The target is a DHHA1 domain-containing protein from Nocardioides.

Target sequence: SVGSGNRRIEAFTGLEGFRYLARERDVVDQLTELLKTQPDDLVGRVGDLVERLRAAEKEIEKARVARLLASAGRFAEDAVDVDGVAVVAARAAGAGGNDVRTLAMDVRGRFPADRPTVVVLLGDADGRVSIVATVNEAGRARGLKAGAFVQALAPVLGGRGGGKDDLAQGGGSDVAKIDEALALVPGLARV

Starting binder sequence: GFEDYTLNVQIFPPDSKGLAAVFVDLESPDGQVFFSSEQLNPEDPEFEEQIGELVLEAMEEAENA

Structure prediction before any mutation:
């Protein structure tokens, strides 16, 4: 059975009923000792702790994402113009897959919707390369395809990848080749 | 077959046209990663089914590897 706070009523007879209740009381005693509270307050105290933990975890993640996105402005500012296309090609040092995707989408969102834009970010974390490419609608109207960028870059990085015209991903193992791969991006933007 | 793989799905807020970027990655126990992604309308009644199709795309890539 479960500890205190359980709303199910169990009917017991004899020695088994006594042993069952004694075990539950021991658990309640341990929890009240751990949480510095009274048995009557135990469920409320646990509920408060769960909510505080969720709130703290949310604030930690919010702060982590904010630090991550602090670099997105720099990536956007360093965009180069290639025949009217805004091209972002950058290394997101220390960033893993989820973070690289978050950065790429944020950077793309910093450009006007009517400005053809391609964003290619290469993250390196734990000896692995993450490749993310995204092309906005104006860029796709120019013939740019995110999948084509990843398909060209992934072999250089010792990996695979692909995707659709708007979003593409890949991976690789050759961190030493990141600068070489990034150097290819402006040429790939000339469609 | 996929009980030892790690599935990750990342969904972004919709853009100004109402389209949300969805990324899927599926990692094998030996470290090989398979991908699918698409911009989807989260107001589409089939949105969750479409995410499931992206997961199946990544799984198909893994089976063909």
């Amino acid at each position: 059975s479960v500890g205190s706070g359980n709303r199910r009523i169990e009917a017991f007879t004899g020695l088994e009923g006594f042993r069952y209740l004694a075990r539950e009381r021991d658990v309640v005693d341990q929890l009240t000792e751990l949480l510095k509270t009274q048995p009557d307050d135990l469920v409320g105290r646990v509920g408060d702790l769960v909510e505080r933990l969720r709130a703290a975890e949310k604030e930690i993640e919010k702060a982590r994402v904010a630090r991550l996105l602090a670099s997105a402005g720099r990536f956007a500012e360093d965009a180069v113009d290639v025949d009217g296309v805004a091209v972002v090609a950058a290394r997101a040092a220390g960033a893993g897959g989820n973070d690289v995707r978050t950065l790429a989408m944020d950077v793309r969102g910093r450009f006007p919707a009517d400005r053809p834009t391609v964003v290619v970010l290469l993250g390196d974390a734990d000896g692995r390369v993450s490749i993310v490419a995204t092309v906005n609608e104006a860029g796709r109207a120019r013939g740019l395809k995110a999948g084509a960028f990843v398909q060209a870059l992934a072999p250089v990085l010792g990996g695979r990848g692909g995707g659709k015209d708007d979003l593409a991903q890949g991976g690789g193992s050759d961190v030493a080749k990141i600068d070489e791969a990034l150097a290819l991006v402006p040429g790939l933007a000339r469609v | 077959g996929f009980e030892d793989y790690t599935l990750n799905v990342q969904i972004f807020p919709p853009d100004s046209k109402g389209l949300a970027a969805v990324f899927v990655d599926l990692e094998s126990p030996d470290g090989q990663v398979f991908f699918s992604s698409e911009q989807l309308n989260p107001e589409d009644p089939e949105f969750e089914e479409q995410i499931g199709e992206l997961v199946l795309e990544a799984m198909e890539e893994a089976e063909n590897a």

Nothing here comes from experiment: all structures and binding effects are computed predictions.

## Candidate 1: position 57

We begin with p.Glu57Ser, which is predicted to impair binding. On the binder's helix, Glu57 forms a salt bridge with target Lys164. Short, uncharged serine holds no steady contact, and binder Ser37 also loses its backbone hydrogen bond to that lysine. Our starting design remains the baseline.

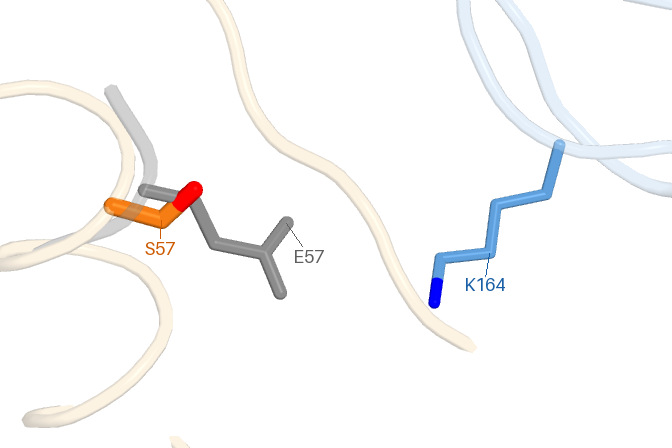
Here is p.Glu57Ser, with the old side chain in gray, the new one in orange and target Lys164 in blue. Dashes in these pictures mark polar contacts in a single prediction; a bond that most other predictions lack is treated as absent in the text.

## Candidate 2: position 12

Next, p.Phe12Ala gives a large predicted loss. This loop phenylalanine rests against Arg101, Thr102 and Met105 on a target helix. With alanine, the binder cannot be placed reliably, suggesting that a methyl group covers too little of that surface.

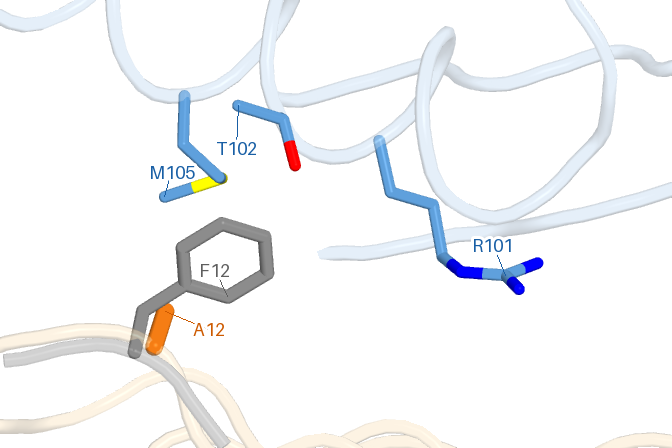
The p.Phe12Ala variant is laid onto the earlier pose, beside target Arg101, Thr102 and Met105.

## Candidate 3: position 27

The edit p.Glu27Pro is predicted to be strongly deleterious. Glu27, in the binder's second strand, pairs with target Arg128. Proline removes the charge and restricts the backbone, and either could explain why no dependable pose emerges.

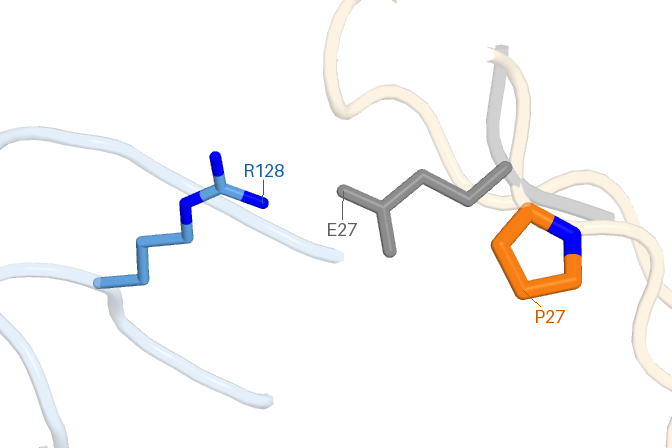
We see p.Glu27Pro with target Arg128.

## Candidate 4: position 15

With p.Asp15Tyr, the binder underperforms badly in silico. The loop aspartate only grazes target Arg108, yet tyrosine leaves the docking uncertain. That faint contact explains little, though a small acid may suit the arginine's surroundings better than a bulky ring.

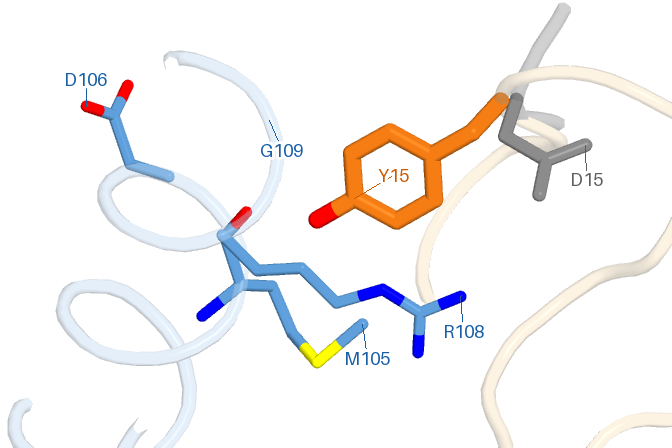
Target Met105, Asp106, Arg108 and Gly109 are drawn around p.Asp15Tyr.

## Candidate 5: position 12

Now p.Phe12Leu brings a predicted gain. Leucine keeps touching target Thr102 and Met105 but gives up Arg101. Elsewhere, binder Phe34 meets target Arg160, while some contacts with target Leu167 disappear. Leucine plausibly supplies the hydrophobic bulk alanine lacks while fitting more easily than a ring. This becomes the baseline.

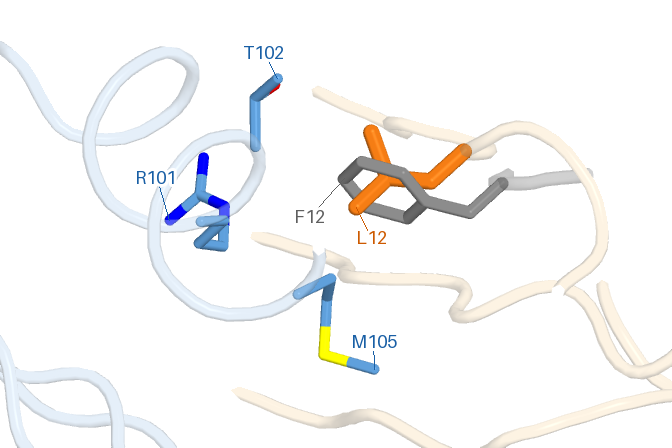
Here p.Phe12Leu appears with target Arg101, Thr102 and Met105.

## Candidate 6: position 37

The edit p.Ser37Ala is predicted to improve binding. In the binder's third strand, serine touches target Leu167 and makes a backbone hydrogen bond to Lys164. Alanine nestles against target Leu167 and Ala168, nonpolar neighbors that probably prefer a methyl to a hydroxyl. Binder Asp25 gains a hydrogen bond to target Gln169, and binder Phe35 reaches target Arg160 and Gly161, although some contacts with the target helix fade. We carry this edit forward too.

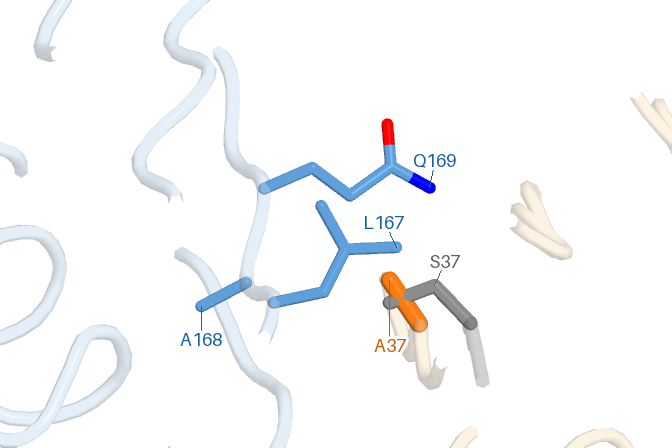
This view shows p.Ser37Ala with target Leu167, Ala168 and Gln169.

## Candidate 7: position 37

At the same spot, p.Ala37Leu produces a large predicted loss. Leucine touches target Gln169 as well as Leu167 and Ala168, but binder Val24 and Asp25 lose their hydrogen bonds to that glutamine. The baseline's salt bridge from binder Asp15 to target Arg108 also goes. The extra bulk may wedge the strands apart.

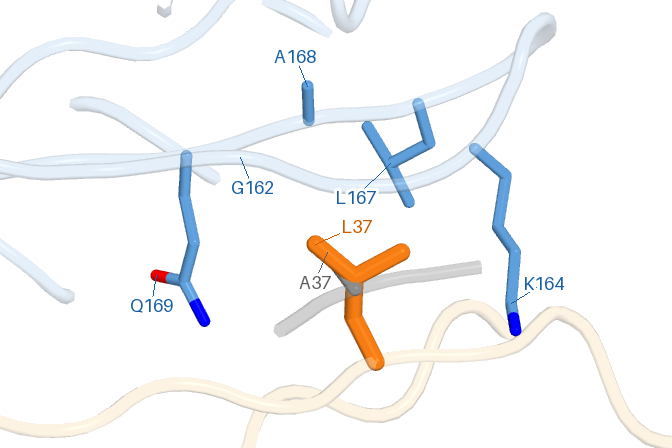
We see p.Ala37Leu among target Gly162, Lys164, Leu167, Ala168 and Gln169.

## Candidate 8: position 21

A binder carrying p.Ala21Val is predicted to bind far more weakly. Its second-strand alanine sits against target Met105, and valine yields no trustworthy placement. There may simply be no room for a branched side chain.

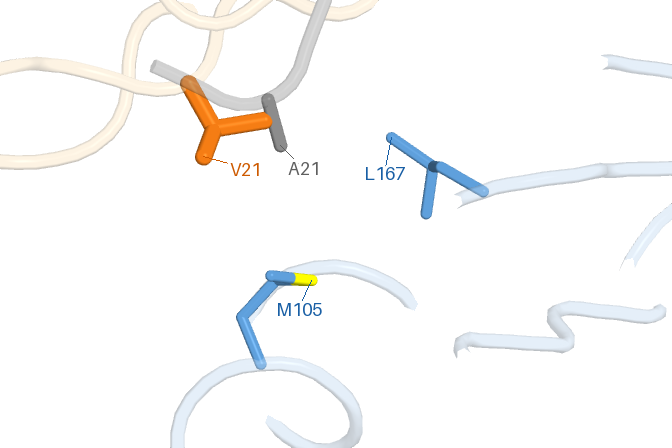
Target Met105 and Leu167 accompany p.Ala21Val.

## Candidate 9: position 24

Further along that strand, p.Val24Tyr underperforms by a wide margin in silico. The backbone hydrogen bond to target Gln169 survives, but binder Gln39 loses its backbone bond to target Asp166 and its contact with Leu167. The large ring may disturb the interface indirectly.

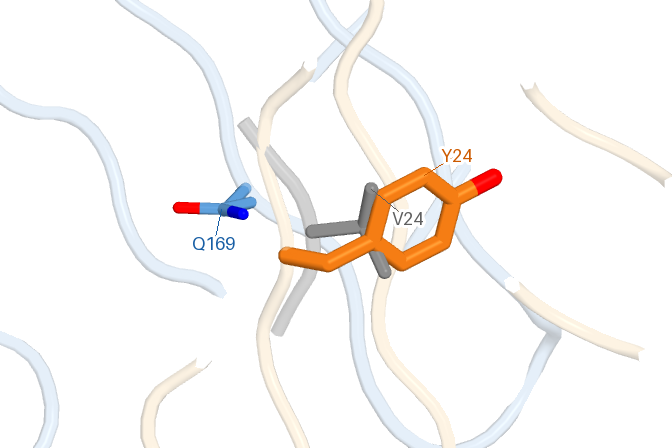
Here is p.Val24Tyr beside target Gln169.

## Candidate 10: position 12

Back in the loop, p.Leu12Ala is predicted to impair binding severely. Leucine leans on target Met105, whereas alanine merely brushes Thr102. The binder shifts, making new contacts but losing the bonds from its Asp15 to target Arg108 and its Val24 to target Gln169. Again, alanine seems too small to anchor this loop.

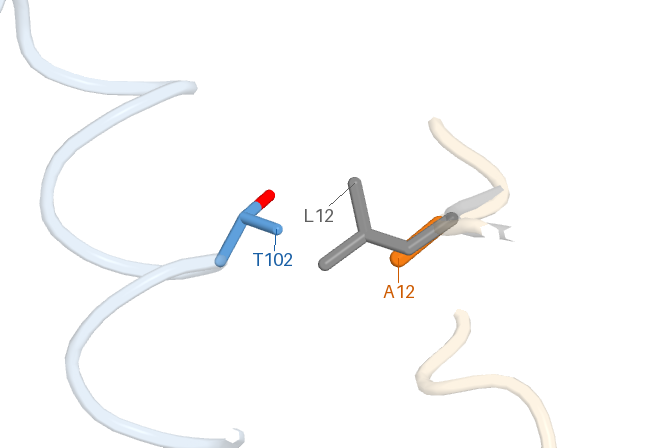
For p.Leu12Ala, the old binder is laid onto the new pose near target Thr102.

## Candidate 11: position 36

The edit p.Ser36Leu is predicted to be deleterious. Either residue makes the third strand's backbone hydrogen bond to target Gln169. With leucine, however, binder Gln39 loses hydrogen bonds to target Arg108 and Asp166, and contacts gained on the target helix apparently fail to compensate.

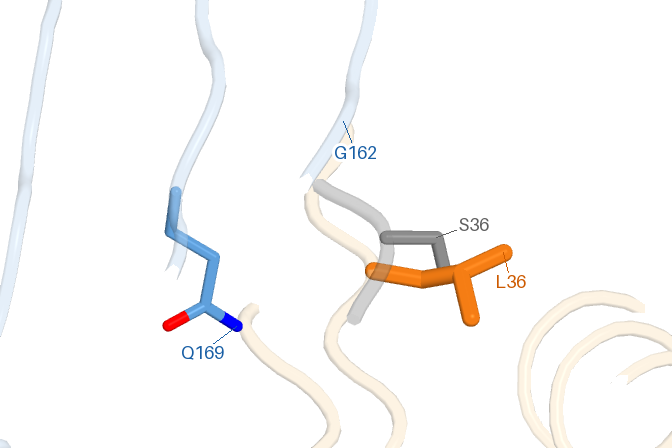
This view places p.Ser36Leu with target Gly162 and Gln169.

## Candidate 12: position 25

For p.Asp25Tyr, the predicted loss is large. This second-strand aspartate forms a salt bridge with target Arg101 and a hydrogen bond with Gln169. Tyrosine gives no convincing arrangement, probably through lost charge, added bulk or both.

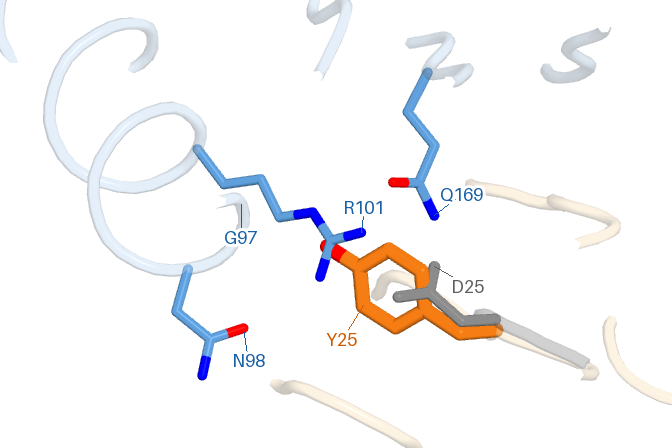
The p.Asp25Tyr variant is laid onto the earlier pose, with target Gly97, Asn98, Arg101 and Gln169.

## Candidate 13: position 10

In the first strand, p.Gln10Glu outperforms the baseline in silico. Glutamine hydrogen-bonds to target Arg101 and the backbone of Asn98. Similarly sized glutamate drops the Asn98 bond but stays against that residue, and forms a salt bridge with the arginine. Charge pairing is the likely benefit, and binder Leu12 now touches that arginine too. We have a new baseline.

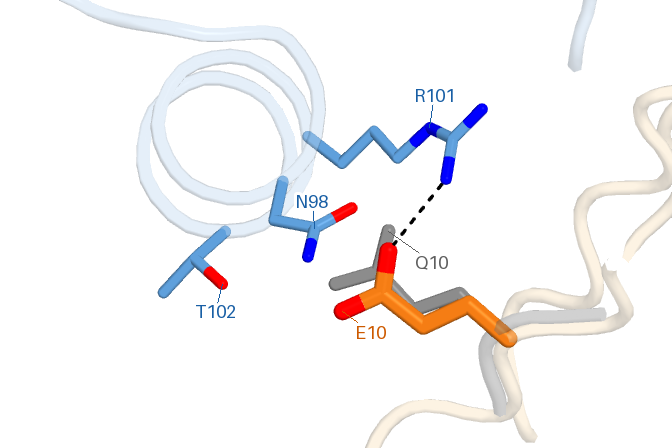
We see p.Gln10Glu with target Asn98, Arg101 and Thr102.

## Candidate 14: position 23

With p.Phe23Leu, the design is predicted to bind much more weakly. The ring on the binder's second strand spans Arg101 on the target's helix and Leu167 and Gln169 on its strand. Leucine leaves the pose unresolved, perhaps because it cannot bridge that gap.

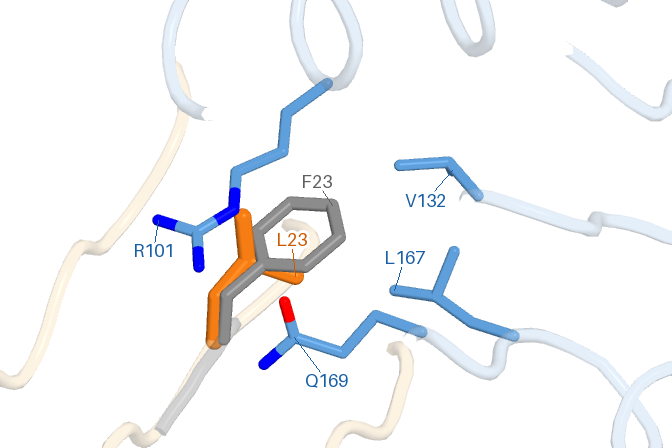
The p.Phe23Leu variant is laid onto the earlier pose, among target Arg101, Val132, Leu167 and Gln169.

## Candidate 15: position 38

The charge reversal p.Glu38Lys is predicted to be highly deleterious. Both third-strand residues lie against target Lys164, so repulsion between lysines is a reasonable explanation. Binder Val33 also loses its backbone hydrogen bond to target Arg160.

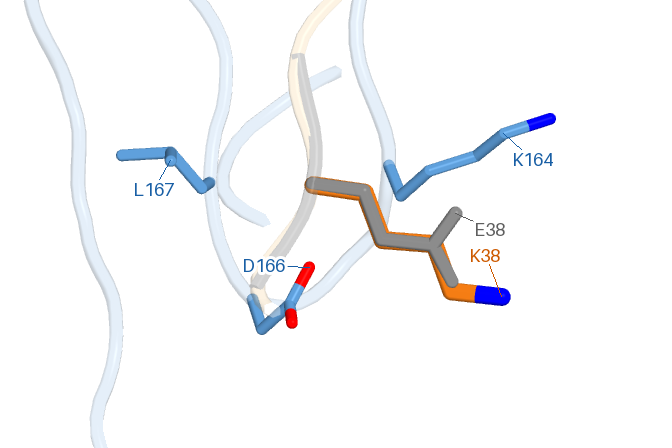
Target Lys164, Asp166 and Leu167 are shown with p.Glu38Lys.

## Candidate 16: position 10

Then p.Glu10Leu underperforms in silico. Leucine still touches target Asn98 and Arg101 but cannot form the salt bridge. Since glutamate beats both glutamine and leucine, negative charge appears to be what this position rewards.

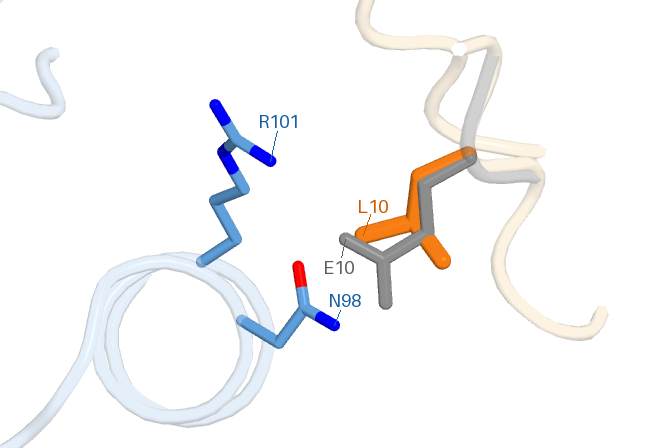
Here p.Glu10Leu sits beside target Asn98 and Arg101.

## Candidate 17: position 35

The edit p.Phe35Tyr is predicted to be neutral. From the third strand, either ring lies across target Arg160, Gly161, Gln169, Gly170 and Gly171. This glycine-rich surface seems to suit a flat ring, with or without a hydroxyl. The baseline keeps phenylalanine.

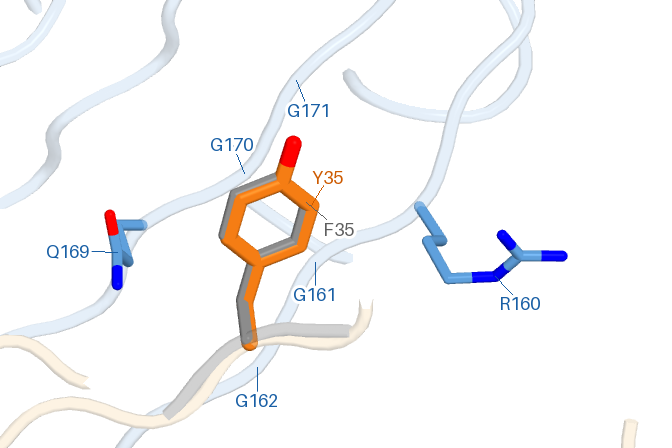
We see p.Phe35Tyr with target Arg160, Gly161, Gly162, Gln169, Gly170 and Gly171.

## What the predictions favor

Our best design carries p.Gln10Glu/p.Phe12Leu/p.Ser37Ala and is predicted to bind far more tightly than the start, with a confidently modelled interface.

Final binder sequence: GFEDYTLNVEILPPDSKGLAAVFVDLESPDGQVFFSAEQLNPEDPEFEEQIGELVLEAMEEAENA

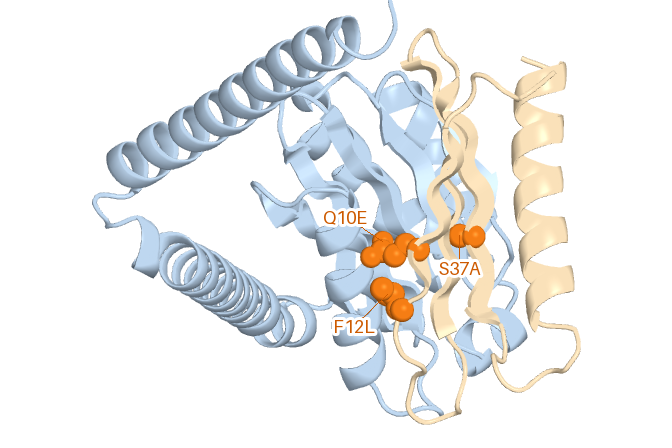
The whole complex shows the target in pale blue, the binder in pale orange and the edited side chains as orange spheres.

So what does this target want? The predictions favor binder strands that hydrogen-bond through the backbone: Val24 and Ser36 to target Gln169, Val33 to target Arg160, Ala37 to target Lys164, and Gln39 to target Asp166. Around them, they favor carefully sized hydrophobic groups on the binder: leucine at 12, phenylalanine at 23, either phenylalanine or tyrosine at 35, and small alanines at 21 and 37.

They also favor complementary charges. Binder Glu10 and Asp25 meet target Arg101, binder Asp15 meets target Arg108, and binder Glu38 and Glu57 meet target Lys164. Binder Lys17, never edited, pairs with target Glu137.

The same predictions advise against removing or reversing those acidic charges, shrinking binder position 12 to alanine or 23 to leucine, putting proline at 27, or adding bulk at 21, 24, 36 or 37.